The target is a LysM domain-containing protein from Verrucomicrobiota bacterium.

Target sequence: MLAERKEKERSKEKPVATSPPKPSEAYEHVVAKGDTLSSIAQAYNEEHKLKLTVDSIRKANQLGKDTPLKVGQKLIIPAN

Starting binder sequence: MSEAEREALRAIRENPEAFLRGPYRYIRYIFRRLPERLQDALNPILNAADGAESSEREAEALIERLPEEEREAARRLLEAVRRA

None of these binders has been made or tested in a laboratory: every structure, contact and binding effect described here is a computed prediction.

## Mutant 1: Y24K and Q39M

The pair Y24K and Q39M is predicted to be detrimental to binding, relative to the working design, which stays as it is. In that design, the binder's Tyr24, on helix 3, hydrogen-bonds to the target's Asp35 and lies against Asp35, Ser39 and Ala43. Gln39, on helix 4, only grazes the target's Lys33. Neither new side chain is placed reliably by the model. Lysine carries a charge that could suit Asp35, but it lacks tyrosine's aromatic ring, which may matter more here. Because the mutations come together, the loss can't be pinned on either one.

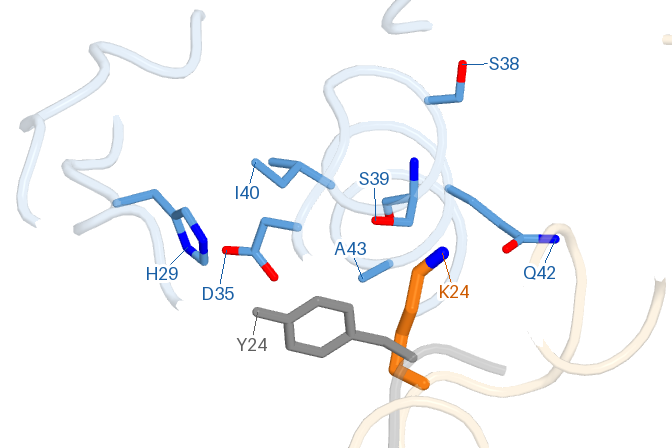
Y24K modelled on the earlier design's pose, with the old side chain in gray, the new one in orange and target residues including Asp35, Ser39 and Ala43 in blue. Throughout, dashed lines are the polar contacts of just the one model drawn; a bond that most other predictions lack is treated as absent in the text.

## Mutant 2: E36D and A52M

Against the target, the mutant with E36D and A52M is predicted to perform on par with the working design, so neither mutation is carried forward. On helix 4, Glu36 has only a light touch on the target's Lys33, and Asp36 keeps it, along with the negative charge. In the loop that follows, Ala52 skims Lys65 and Asp66, whereas Met52 reaches Asp66, Thr67 and Pro68. Meanwhile the binder's Asn47 loses its contact with Pro68. The new contact may simply offset the lost one.

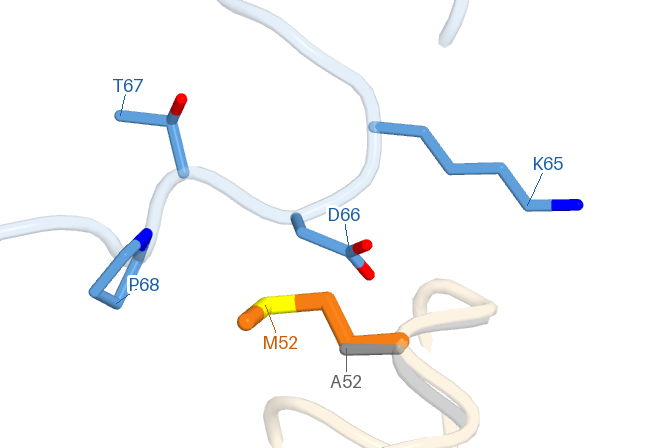
A52M beside the target's Lys65, Asp66, Thr67 and Pro68.

## Mutant 3: A49E

Once A49E is adopted, the binder is expected to bind the target more loosely, and the working design keeps Ala49. This residue sits on helix 4, where its small side chain makes slight contact with the target's Ser38. The model gives no dependable position for Glu49. A likely reason for the loss is that glutamate brings both bulk and charge to a spot occupied by a very small, uncharged side chain.

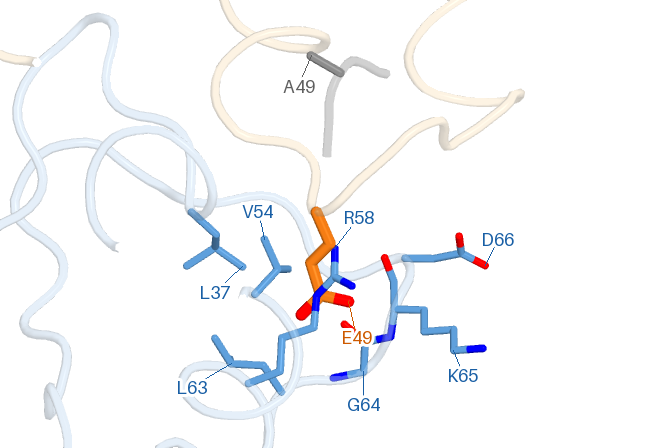
A49E modelled on the earlier design's pose, near target residues including Leu37, Val54 and Arg58.

## Mutant 4: D40V

Status of D40V: predicted affinity retained from the working design, which nevertheless keeps Asp40. This helix 4 residue forms a salt bridge with the target's Lys33. Valine has no charge and cannot replace that bridge, and its own position is uncertain. Since the predicted binding holds up anyway, this salt bridge probably contributes little by itself.

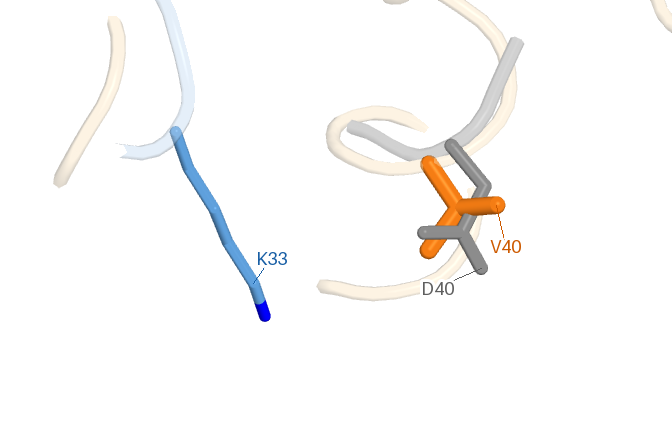
D40V beside the target's Lys33.

## Mutant 5: F31Y

F31Y is likely to be neutral for binding, by prediction, and the working design retains Phe31. On helix 3, Phe31 rests against the target's Lys33 and Gly34. Tyr31 is not placed with confidence, so its contacts can't be read closely. The two side chains share an aromatic ring and differ by one hydroxyl group, which may be why the change makes so little difference.

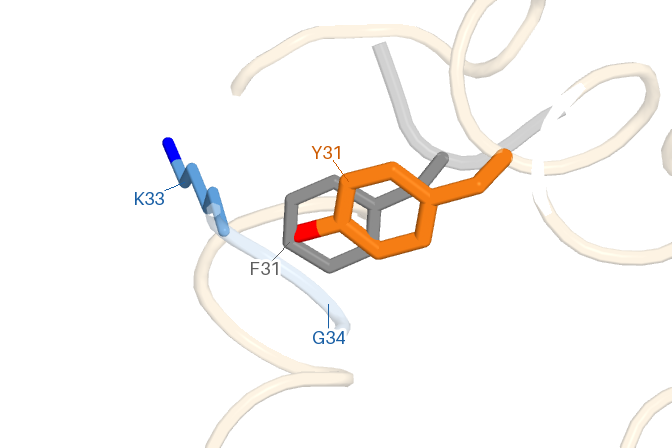
F31Y beside the target's Lys33 and Gly34.

## Mutant 6: I27D

Against the target, the I27D mutant is predicted to perform worse than the working design, which keeps Ile27. From helix 3, Ile27 brushes the target's Gly34 and Ser39. Asp27 has no clear modelled position. Such light contacts do not account for the loss on their own; the swap of a greasy side chain for a charged one is a plausible cause.

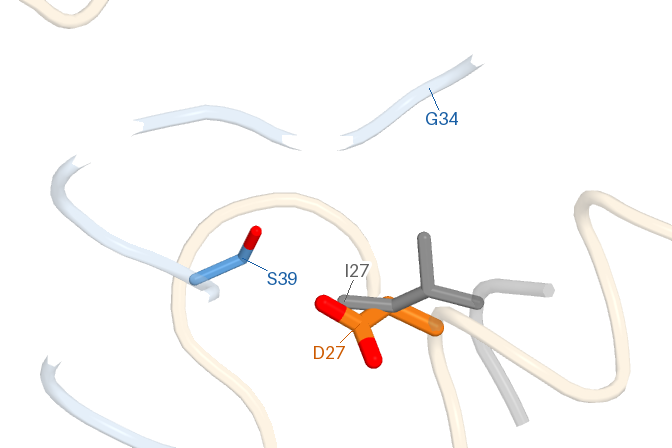
I27D beside the target's Gly34 and Ser39.

## Mutant 7: F31K

Once F31K is adopted, the binder is predicted to bind the target more loosely, so Phe31 remains in the working design. The position is the one tested in F31Y, where the side chain covers the target's Lys33 and Gly34. The model can't settle Lys31. Here the ring is gone and a positive charge arrives close to the positively charged Lys33, so repulsion between like charges may explain the loss.

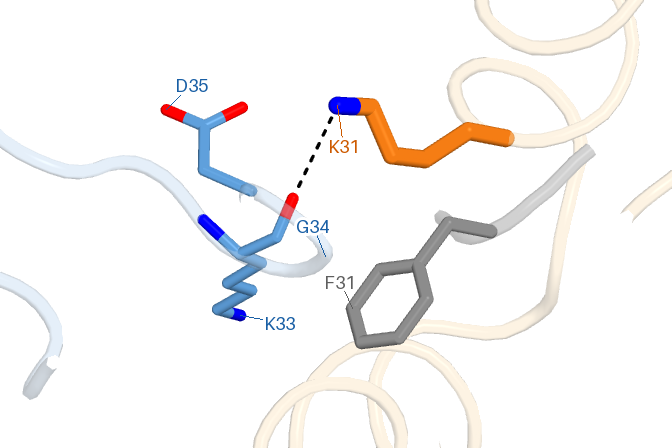
F31K near the target's Lys33, Gly34 and Asp35.

## Mutant 8: R21Q

Status of R21Q: predicted affinity retained from the working design, which continues with Arg21. This residue, on helix 2, uses its backbone to hydrogen-bond to the target's Gln42, and Gln21 has no lasting contact with the target. Elsewhere, the binder's Tyr24 leaves Asp35 and settles against Gln42, Asn43 gains a hydrogen bond to the backbone of Gly34, and Ala52 meets Pro68. These gains may make up for the losses.

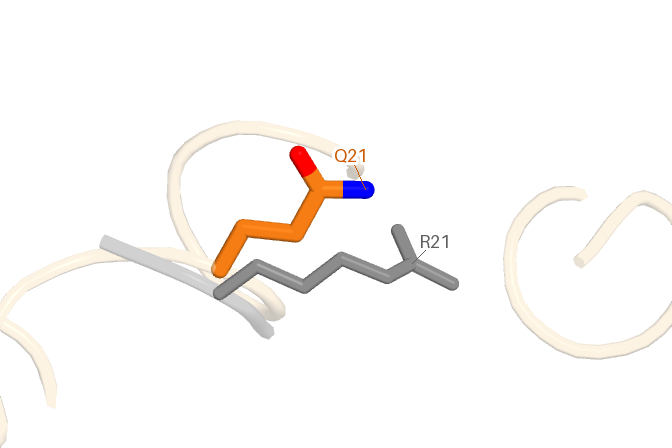
R21Q, with the old binder laid onto the new pose; no target residue is close enough to be drawn.

## Mutant 9: L46F

L46F is likely to be beneficial for binding, by prediction, and it is carried forward into the working design. On helix 4, Leu46 lies against the target's Gly34 and Thr36, and Phe46 covers the same two residues. Its larger, aromatic surface may fill that space better. Other contacts also move: the binder's Tyr24 trades Asp35 for Gln42 and a hydrogen bond to Glu46, Arg25 forms a salt bridge with Glu46, and Asp50 loses its hydrogen bond to the backbone of Ser38.

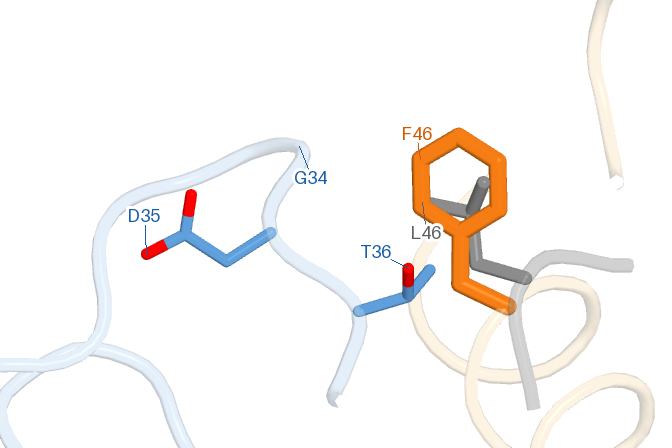
L46F beside the target's Gly34, Asp35 and Thr36.

## Mutant 10: F46A and D50A

Against the target, the mutant with F46A and D50A is predicted to perform much worse than the working design, which keeps Phe46 and Asp50. Phe46 covers the target's Gly34 and Thr36. Asp50, one turn further along helix 4, touches Thr36 and Leu37, its side chain hydrogen-bonds to the backbone of Leu37, and its own backbone hydrogen-bonds to Arg58. Neither alanine has a trustworthy position. Alanine offers little surface and no polar group, so both sites probably lose useful contact, but the pair does not show which loss weighs more.

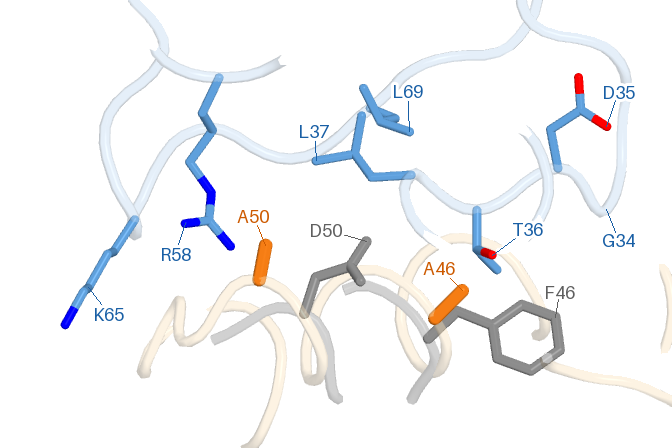
F46A and D50A near target residues including Gly34, Thr36, Leu37 and Arg58.

## Mutant 11: D50P

Once D50P is adopted, the binder is predicted to bind the target much more loosely, and Asp50 stays in the working design. The contacts at stake are again those with the target's Thr36, Leu37 and Arg58. Pro50 cannot be placed reliably. Proline has no acidic group to hydrogen-bond with Leu37's backbone, and it tends to disrupt helices, so either effect could contribute.

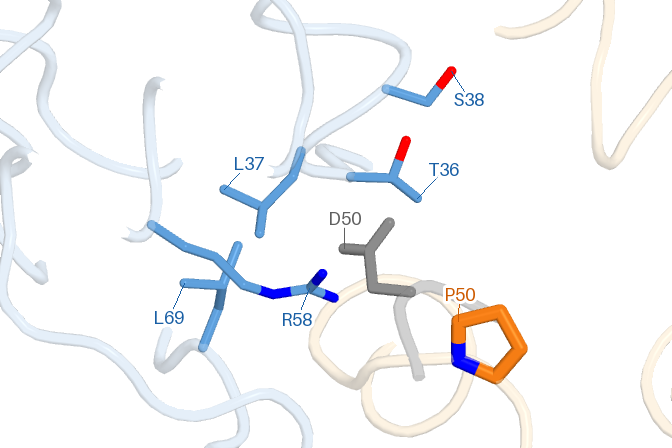
D50P modelled on the earlier design's pose, near target residues including Thr36, Leu37 and Arg58.

## Mutant 12: Y24Q and D50Y

Status of Y24Q with D50Y: predicted affinity much diminished versus the working design, which keeps both original residues. Tyr24 now lies against the target's Ser39, Gln42, Ala43 and Glu46, with a side-chain hydrogen bond to Glu46 and a backbone one to Gln42. Asp50 holds its contacts with Thr36, Leu37 and Arg58. Both replacements lack a clear pose. Gln24 loses the aromatic ring and Tyr50 loses the acid, so either could be costly, and the two effects remain tangled.

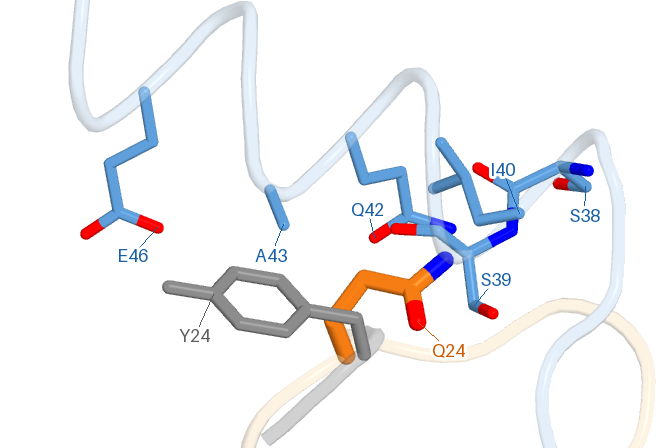
Y24Q modelled on the earlier design's pose, near target residues including Ser39, Gln42, Ala43 and Glu46.

## Mutant 13: N43V and A52D

N43V with A52D is likely to be strongly detrimental to binding, by prediction, and the working design is unchanged. Asn43, on helix 4, just reaches the target's Leu69. In the loop, Ala52 shares a backbone-to-backbone hydrogen bond with Lys65 and sits against Asp66. The model is unsure of both new residues. Asp52 would bring a negative charge near the negative Asp66, a possible source of repulsion, though the share owed to N43V is unknown.

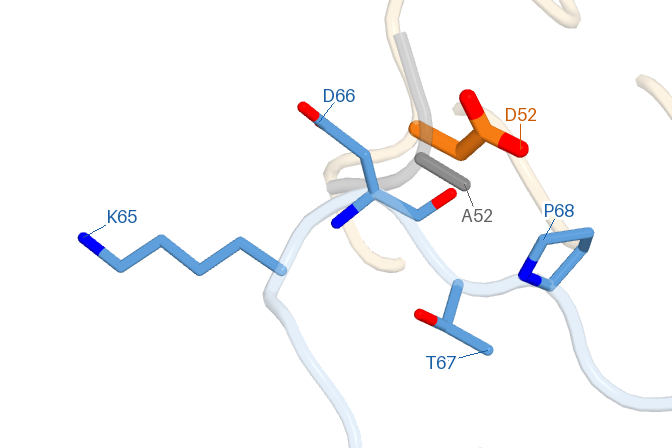
A52D beside the target's Lys65, Asp66, Thr67 and Pro68.

## Mutant 14: D50E

Against the target, the D50E mutant is predicted to perform much better than the working design, and Glu50 is carried forward. It keeps the contacts with the target's Thr36 and Leu37, the side-chain hydrogen bond to Leu37's backbone and the backbone hydrogen bond to Arg58. It also adds a hydrogen bond to the backbone of Ser38. Glutamate has the same charge as aspartate on a longer side chain, and that extra reach may be what helps. Nearby, the binder's Ala52 gains contact with Pro68, while Glu53 loses a backbone hydrogen bond to Asp66.

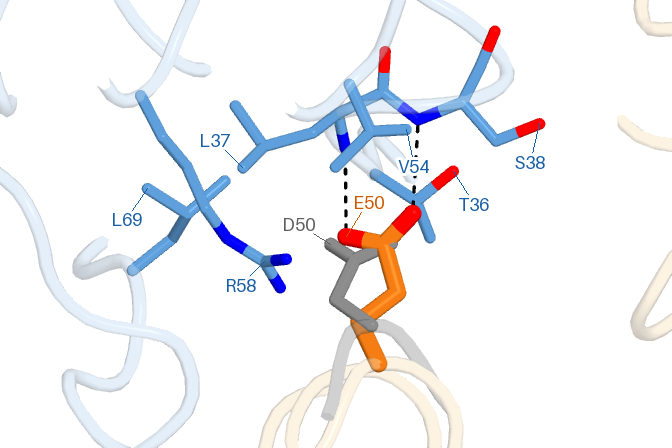
D50E near target residues including Thr36, Leu37, Ser38 and Arg58.

## Mutant 15: S55M

Once S55M is adopted, the binder is predicted to bind the target much more loosely, so Ser55 is kept. It sits on helix 5 and barely meets the target's Pro68. Met55 has no well-defined position. So faint a contact does not explain so large a loss; the greater size of methionine may be poorly tolerated here.

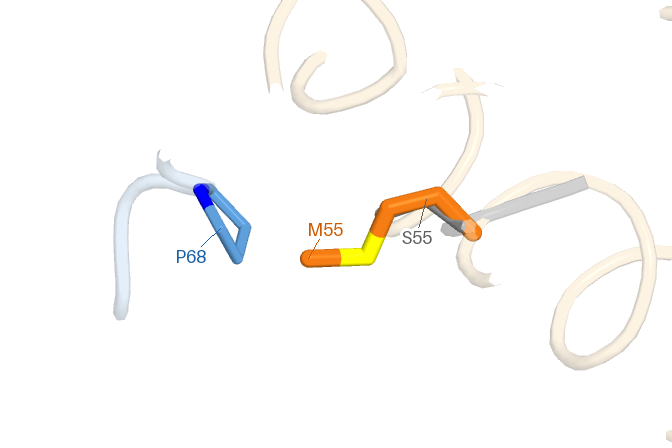
S55M modelled on the earlier design's pose, beside the target's Pro68.

## Mutant 16: M1Q and F31M

Status of M1Q with F31M: predicted affinity improved over the working design, and both mutations are carried forward. Residue 1, in the loose start of the chain, has no lasting contact with the target before or after. On helix 3, Met31 still covers the target's Lys33 but gives up Gly34. The binder's Tyr24 turns from Gln42 and Glu46 to Asp35, regaining that hydrogen bond, and also touches Ile40. Methionine is greasy and flexible, which may suit this site, but the gain belongs to the pair as tested.

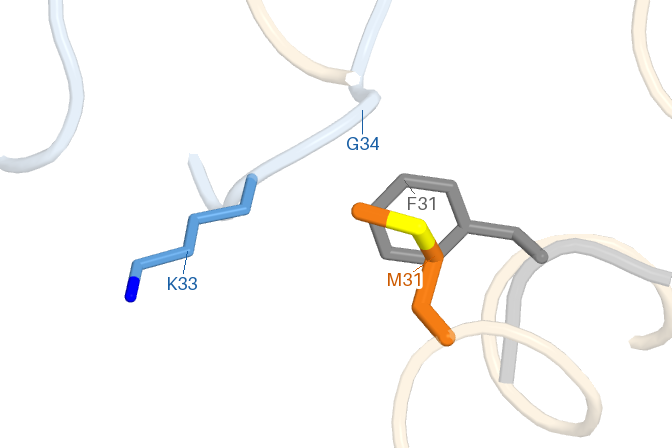
F31M beside the target's Lys33 and Gly34.

## Mutant 17: R25K and E50L

R25K with E50L is likely to be strongly detrimental to binding, by prediction, and the working design keeps Arg25 and Glu50. Arg25, on helix 3, forms a salt bridge with the target's Glu46. Glu50 touches Thr36 and Leu37 and hydrogen-bonds to Ser38 and to the backbone of Leu37 and Ser38. Neither replacement is confidently modelled. Lysine preserves the positive charge, whereas leucine cannot make glutamate's hydrogen bonds, so E50L is the likelier culprit, though this mutant does not prove it.

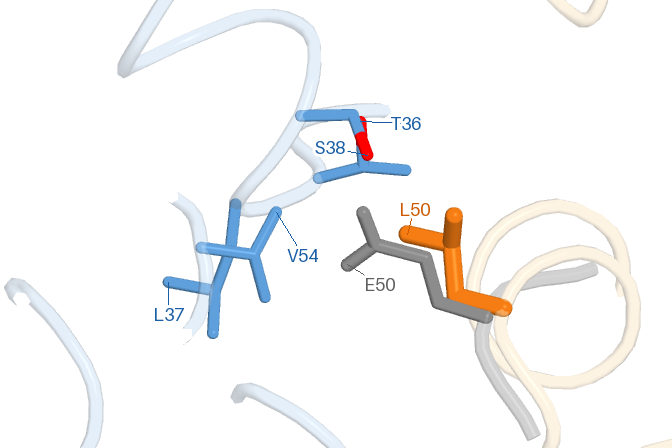
E50L modelled on the earlier design's pose, beside the target's Thr36, Leu37, Ser38 and Val54.

## Mutant 18: E36R

Against the target, the E36R mutant is predicted to perform worse than the working design, which retains Glu36. In the present pose this helix 4 residue forms a salt bridge with the target's Lys33. Arg36 keeps only a faint contact there. Two positive charges now face each other in place of an opposite pair, which plausibly accounts for the loss.

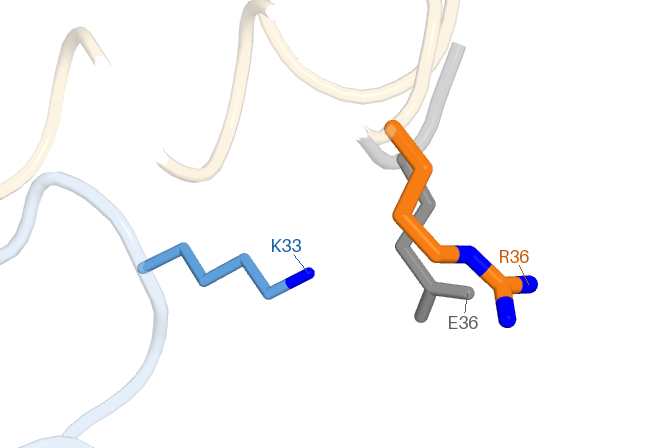
E36R beside the target's Lys33.

## The final design

The best design overall carries M1Q, F31M, L46F and D50E, and it is predicted to bind much better than the starting binder.

Final binder sequence: QSEAEREALRAIRENPEAFLRGPYRYIRYIMRRLPERLQDALNPIFNAAEGAESSEREAEALIERLPEEEREAARRLLEAVRRA

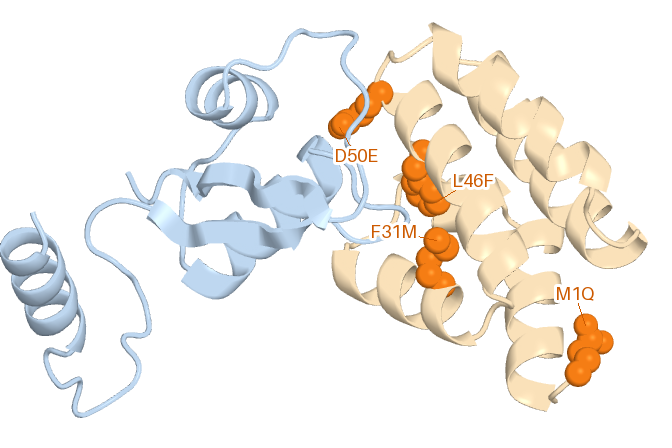
The whole final complex, with the target in pale blue, the binder in pale orange and the side chains that differ from the start as orange spheres.

## What this target wants from a binder

The predictions favor an acid at position 50 above all, and a long one. Glutamate there reaches the target's Leu37 and Ser38 and outperforms aspartate, while proline fares much worse. Alanine, tyrosine and leucine also appear in much weaker mutants, though always alongside a second mutation.

Position 46 favors a broad, greasy side chain against Gly34 and Thr36, with phenylalanine ahead of leucine. Position 24 seems to want tyrosine, whose ring and hydroxyl serve the surface around Asp35, Ser39 and Ala43; both replacements tried there accompany losses, but never alone. Position 31, over Lys33, accepts phenylalanine or tyrosine and probably methionine, but not lysine.

Lys33 makes negative charge welcome nearby and positive charge risky. Glu36 is worth keeping, since arginine there weakens the predicted binding, yet Asp40 can become valine at no predicted cost. Arg25 pairs with the target's Glu46 in the final model, but its importance is untested on its own.

The predictions also advise against glutamate at 49, aspartate at 27 and methionine at 55, even though the original residues there touch the target only lightly. Near Asp66, an added negative charge at position 52 is a suspect rather than a proven fault. The broader lesson is to match charge and size to each site, and to test mutations singly when the cause matters.